# Side-chain substitutions in a minibinder against a Maribacter ankyrin repeat protein

A site that mixes acidic, basic and aromatic side chains across helices and loops asks a binder to cover nonpolar surface while accommodating both kinds of charge. The target here, an ankyrin repeat domain-containing protein from Maribacter, presents such a site to an 87-residue minibinder. All structures and binding outcomes below come from computation, not experiment.

Target sequence: MKIKKIDVNGYADYEHSRSILISVISDCNSEFKGSENHVKLVKYIIGKGVDINVKTKDGYNALEIALSFHSMSNIALILITTGRVEINSTEKHGNNPIFTAIREYGLTWREEQKEVNQLRFEIIEELLNRGADLDKINNHGISARKWLERLSENDKLHSLIKEFDKK

Starting binder: MSENVKDIEIIGFLPNKDSDKAAMVRLQVKTEELAEKLKKFIEEKKPDYKVYVLPSSDRSNPRLVDLEGDIPIDEVKKLIEEFEKSQ

Each trial makes one substitution in the current lead, the best design so far, beginning with the starting binder.

## Asparagine in place of Asp58

The binder's Asp58 sits in a loop and only grazes target Ser26. Relative to the current lead, asparagine seems to leave predicted complex formation unaffected. The amide brushes target Ser26 and Asp27, so removing this charge apparently achieves little by itself. The lead stands.

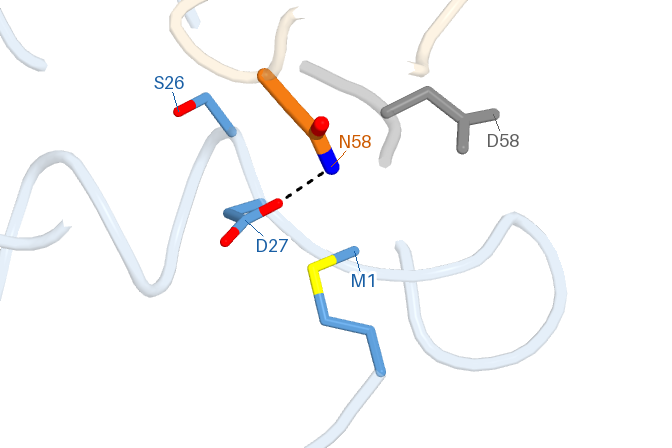
Asparagine in place of Asp58 near target Ser26 and Asp27, with the old binder laid onto the new pose, the old side chain gray, the new one orange and target residues blue. These views use one predicted model apiece and draw its polar contacts as dashes; the discussion ignores those that don't recur across predictions.

## Methionine in place of Ser56

In the same binder loop, Ser56 lightly touches target Phe69. With methionine, the binder is predicted to bind less tightly, and the substitution is dropped. Methionine finds no stable partner, the pose shifts, and the binder loses the Glu36 salt bridge to target Lys92 and the Val51 backbone hydrogen bond to target His140. The longer side chain may fit this loop poorly.

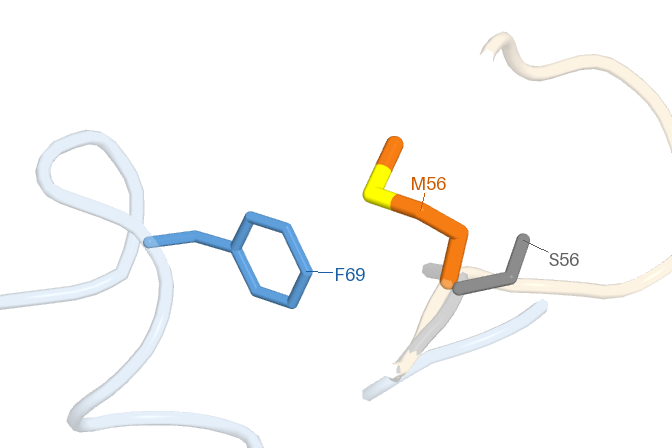
Methionine in place of Ser56, with target Phe69.

## Leucine in place of Glu68

Glu68, on the binder's fourth strand, hydrogen-bonds to target Trp147 and packs against it. In summary, leucine is a neutral change in the prediction and is not kept. The binder adopts a different pose, with leucine against target Leu41 and Tyr44, so the tie does not show that leucine suits the original site.

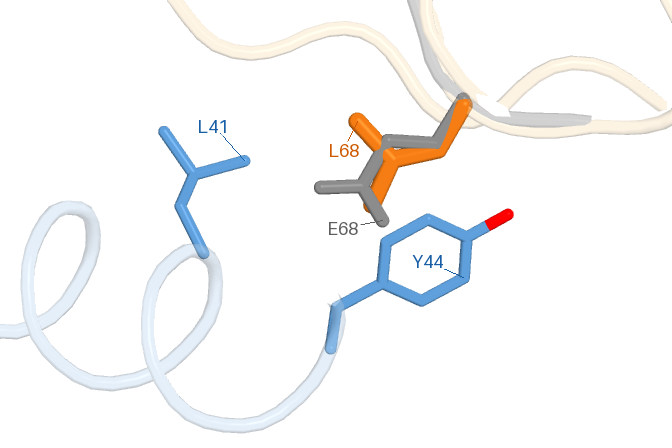
Leucine in place of Glu68 with target Leu41 and Tyr44, the old binder laid onto the new pose.

## Tyrosine in place of Glu68

This trial gives the same binder position, beside target Trp147, an aromatic side chain. Predicted binding deteriorates sharply, and the lead stands. No reliable pose emerges. Since neither replacement gives a dependable version of the original arrangement, glutamate probably helps to hold it.

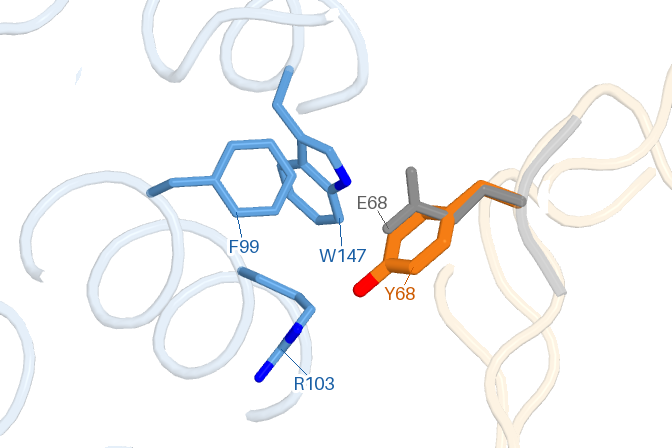
Tyrosine in place of Glu68, laid onto the earlier pose, with target Phe99, Arg103 and Trp147.

## Serine in place of Pro15

Pro15, on the binder's first strand, rests against target Trp109. The computed call for serine is that binding is flat, so proline stays. Both this position and binder Phe13 lose hold of Trp109, while binder Glu68 gains a salt bridge to target Arg150. The gain may offset the losses, or Trp109 may contribute little.

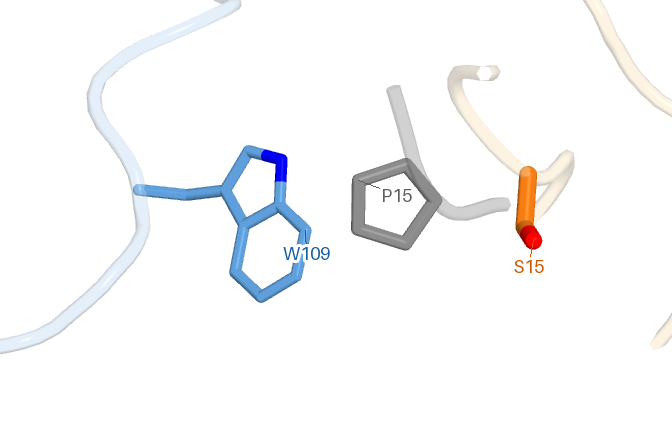
Serine in place of Pro15, with target Trp109.

## Histidine in place of Asp66

Asp66, on the binder's fourth strand, forms a salt bridge with target Arg103 and lies near the like-charged Glu104. Relative to the current lead, histidine is predicted to disfavor complex formation strongly, and it is discarded. The variant cannot be placed with confidence. A larger, mostly neutral ring cannot reproduce the charge pairing, which likely matters more than any repulsion from Glu104.

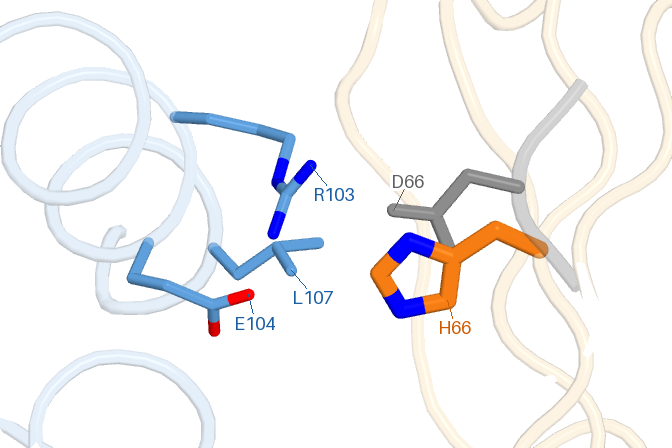
Histidine in place of Asp66, with target Arg103, Glu104 and Leu107.

## Glutamine in place of Leu14

Leu14, on the binder's first strand, contacts target Gly106, Trp147 and Leu151. With glutamine, the modelled binder appears to bind just as tightly, and the lead is unchanged. Glutamine keeps the first two contacts and binder Lys17 takes over Leu151, although binder Glu68 loses its hydrogen bond to Trp147. The position evidently tolerates a polar side chain.

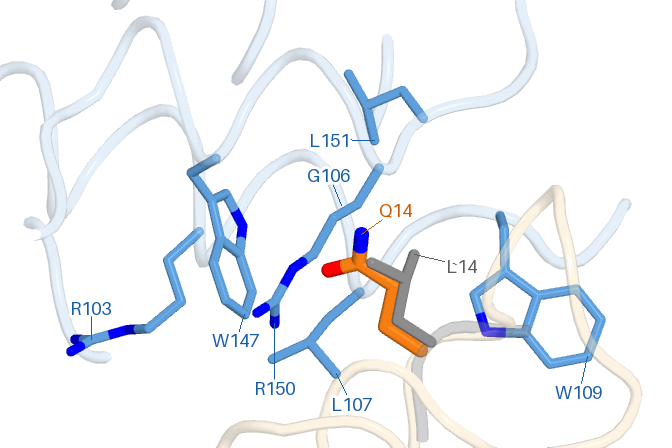
Glutamine in place of Leu14, with target Gly106, Trp147 and Leu151.

## Valine in place of Tyr52

Tyr52, on the binder's third strand, lies against target His93, Phe99 and His140 and hydrogen-bonds to Asn138. Overall, valine is a predicted setback and is not kept. It retains only His93, and the binder's Val51 hydrogen bond to target His140 and Glu36 salt bridge to target Lys92 disappear. Valine has no polar group to offer Asn138 and is probably too short to span the patch.

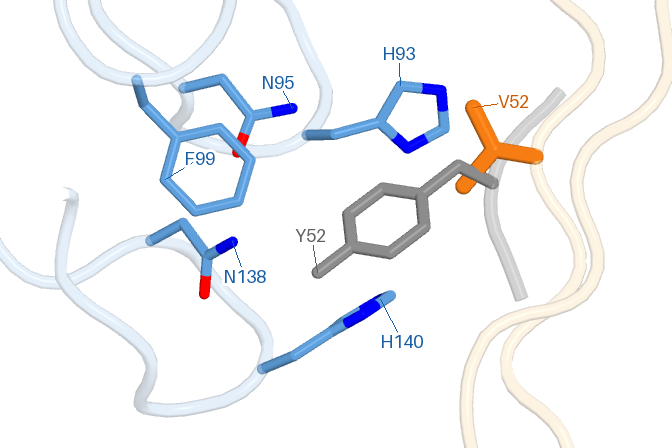
Valine in place of Tyr52, with target His93, Phe99, Asn138 and His140.

## Isoleucine in place of Phe13

Phe13, on the binder's first strand, meets target Trp109 through packing and a backbone hydrogen bond. Predicted binding remains comparable with isoleucine, and the lead stands. Isoleucine makes only a glancing contact, which again suggests that Trp109 contributes little.

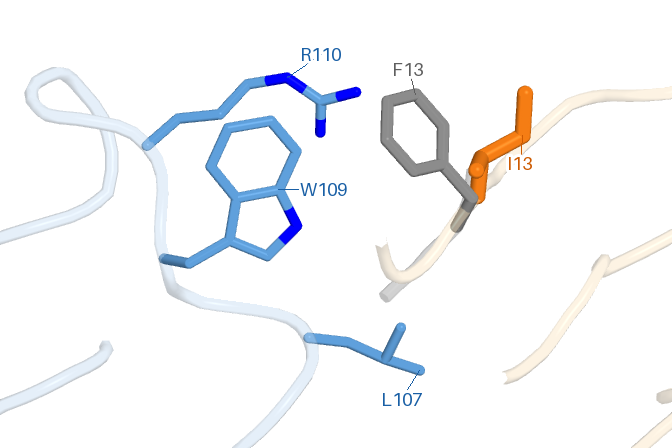
Isoleucine in place of Phe13, with target Leu107, Trp109 and Arg110.

## Alanine in place of Ser57

The binder's loop residue Ser57 hydrogen-bonds to target Lys33 and packs against Phe69. For alanine, the call is that predicted binding is flat, so serine stays. The Phe69 contact survives and the hydrogen bond seems dispensable, perhaps because water can satisfy the lysine equally well.

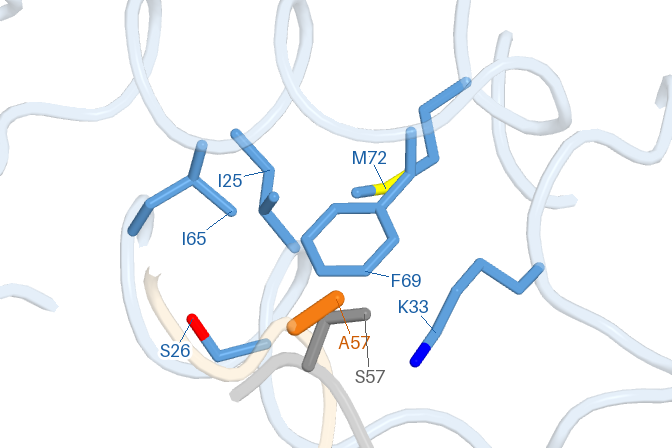
Alanine in place of Ser57, with target Lys33 and Phe69.

## Tryptophan in place of Met24

Met24, on the binder's second strand, lies against target Arg103 and Leu107. Relative to the current lead, tryptophan is predicted to disfavor complex formation, and it is dropped. The indole additionally reaches target Phe99 and Trp147, but binder Glu68 loses Trp147 and binder Ala23 loses its backbone hydrogen bond to target Arg150. Although Glu68 gains a salt bridge to Arg150, the added bulk seems to displace more than it supplies.

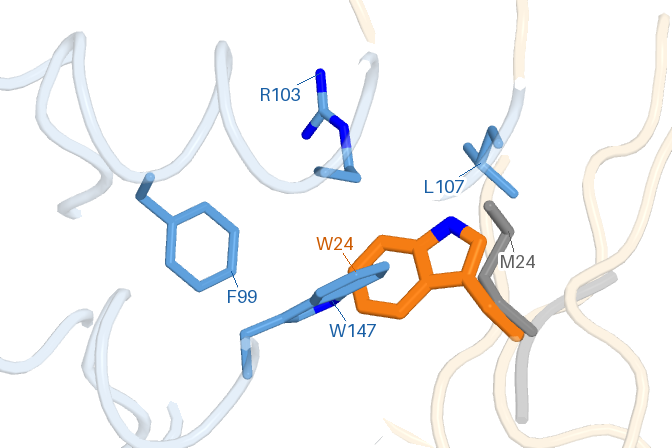
Tryptophan in place of Met24, with target Phe99, Arg103, Leu107 and Trp147.

## Tyrosine in place of Arg63

Arg63, on the binder's fourth strand, sits near another positive charge, target Lys92. With tyrosine, the binder is expected to bind less tightly, so arginine stays. Tyrosine makes no lasting contact, the pose shifts, and the binder loses the Glu36 salt bridge to Lys92 and the Leu54 packing on target Arg103. Arginine may help position the binder despite the apparent repulsion.

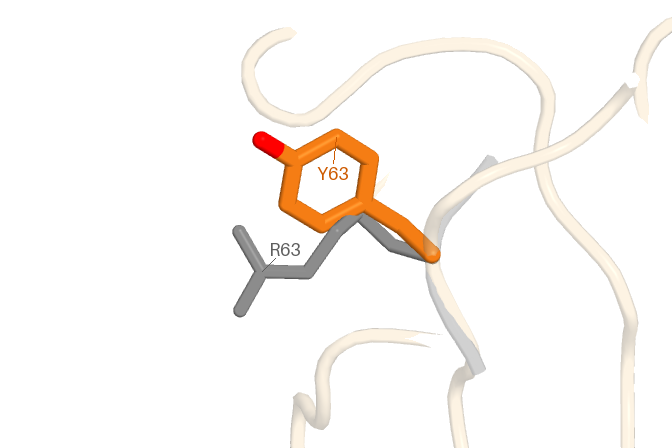
Tyrosine in place of Arg63, the old binder laid onto the new pose, with no target residue close enough to draw.

## Glutamate in place of Lys17

The binder's loop residue Lys17 just reaches target Glu153. In summary, glutamate is predicted to be a neutral change, and it is not kept. That contact disappears, as does the one between binder Leu14 and target Gly106. Position 17 is probably too peripheral for its charge to matter.

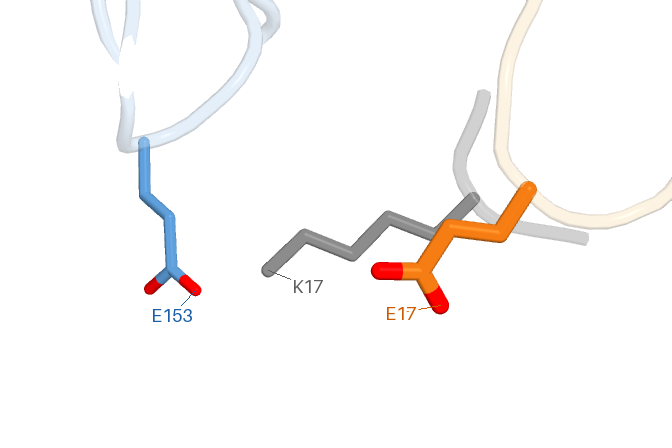
Glutamate in place of Lys17, with target Glu153.

## Phenylalanine in place of Tyr52

This substitution removes only the hydroxyl from binder Tyr52, which contacts target His93, Phe99, Asn138 and His140. Predicted binding deteriorates greatly, and tyrosine stays. The ring still meets both histidines but loses Phe99 and Asn138, while binder Leu54 loses target Arg103 and binder Gly69 its backbone hydrogen bond to target Arg150. Together with the valine result, this implicates the hydroxyl as an anchor. The contacts do not clearly explain why phenylalanine fares worse than valine.

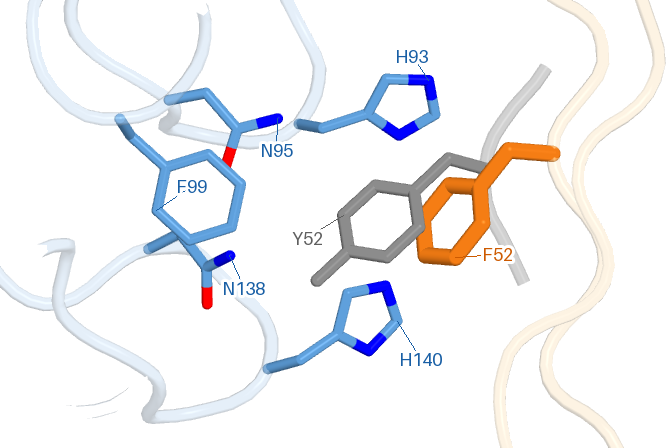
Phenylalanine in place of Tyr52, with target His93, Phe99, Asn138 and His140.

## Glycine in place of Asp58

This trial removes the side chain of binder Asp58, which skims target Ser26. The computed call is that binding is up, and the variant becomes the current lead. Gly58 forms a backbone-to-backbone hydrogen bond with Ser26, and binder Leu64 now packs against target Phe69. Because asparagine makes no difference, the benefit probably comes from glycine's small size or flexibility rather than from the lost charge alone.

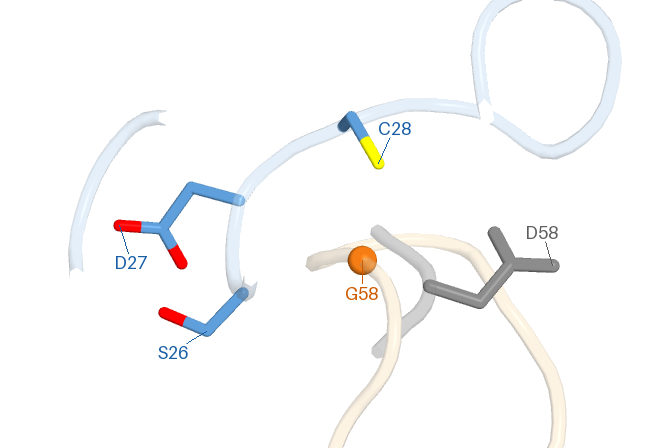
Glycine in place of Asp58, with target Ser26, Asp27 and Cys28.

## Alanine in place of Met24

In the current lead, binder Met24 rests against target Leu107. Relative to that lead, alanine seems to leave predicted complex formation unaffected, and it is not kept. Alanine has no consistent contact, and binder Lys50 loses target Ile142. Given the tryptophan result, this position appears to tolerate trimming better than added bulk.

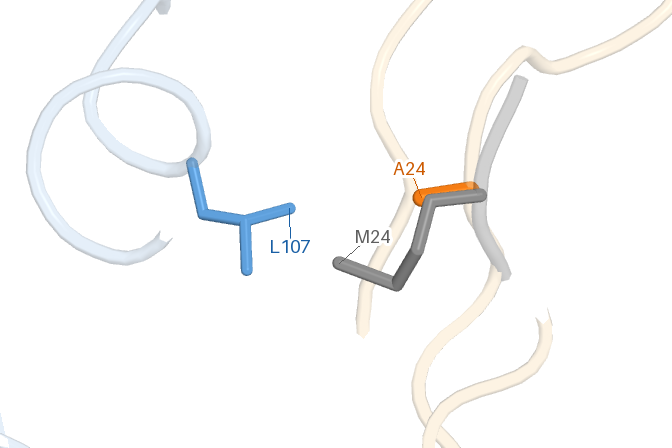
Alanine in place of Met24, with target Leu107.

## Histidine in place of Ala23

Ala23, on the binder's second strand, packs against target Arg150. With histidine, the binder is predicted to bind more tightly, and this variant, which retains Gly58, becomes the current lead. Histidine has the same partner, so the contacts alone do not explain the gain. Its ring may cover more of the arginine than a methyl group can.

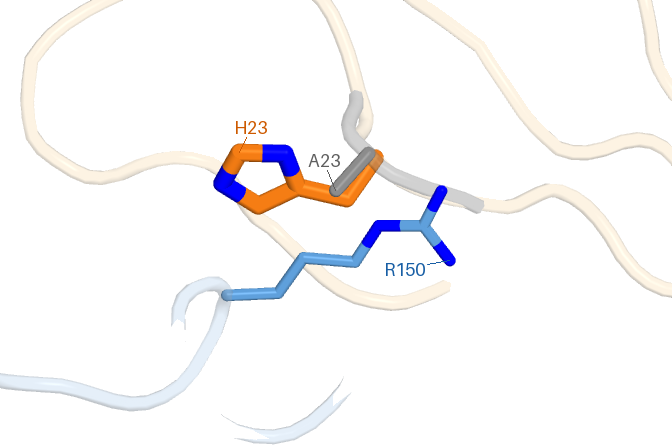
Histidine in place of Ala23, with target Arg150.

## Leucine in place of Pro55

The binder's loop residue Pro55 nestles against target Tyr60, Ile65 and Ser68. Overall, leucine is a large predicted setback and is discarded. No dependable pose is found. Leucine is also nonpolar, so proline's compact shape and backbone restraint are probably what suit this spot.

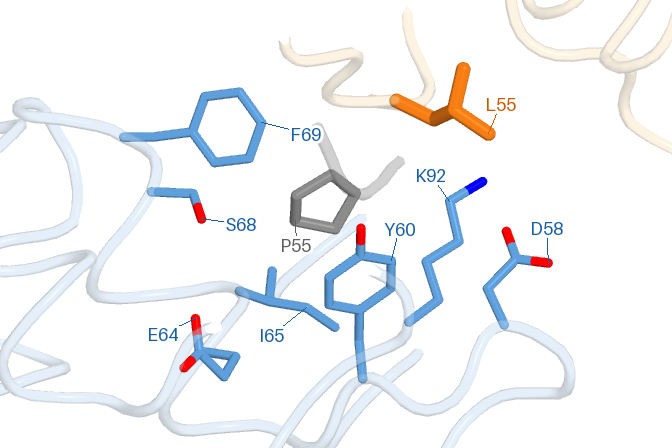
Leucine in place of Pro55, laid onto the earlier pose, with target Tyr60, Ile65 and Ser68.

## The final design

The best design carries glycine in place of Asp58 and histidine in place of Ala23. It is predicted to bind far better than the starting binder, with a confidently modelled interface. In this model, binder Arg59 and Arg63 form salt bridges with the target's Asp27 and Asp58, respectively, although the Gly58 hydrogen bond to target Ser26 is no longer evident.

Final binder: MSENVKDIEIIGFLPNKDSDKAHMVRLQVKTEELAEKLKKFIEEKKPDYKVYVLPSSGRSNPRLVDLEGDIPIDEVKKLIEEFEKSQ

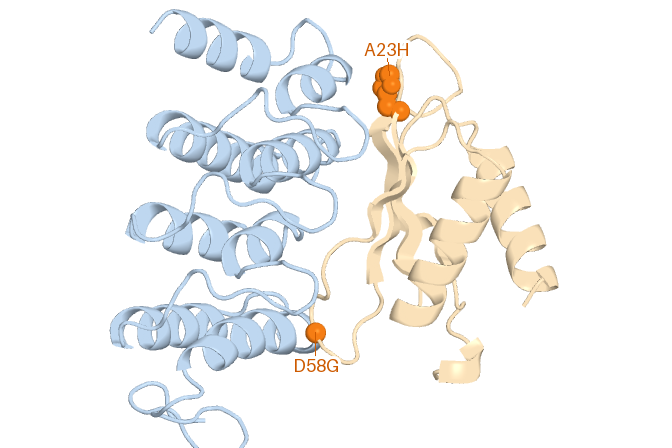
The final complex, with the target pale blue, the binder pale orange and the side chains that differ from the start as orange spheres.

## What this target wants from a binder

The predictions favor three anchors on the binder: tyrosine with its hydroxyl at 52 for target Asn138, His93 and His140; proline at 55 against target Tyr60, Ile65 and Ser68; and an acidic side chain at 66 for target Arg103. They also favor glycine at 58 near target Ser26, histidine at 23 against target Arg150, and keeping glutamate at 68 beside target Trp147.

Binder positions 13, 14, 15, 17 and 57 each tolerate the one substitution tried, and position 24 tolerates alanine. The predictions argue against altering the anchors, against tryptophan at 24, methionine at 56 and tyrosine at 63 or 68, and against assuming that more contacts or fewer like-charge neighbors make a better binder.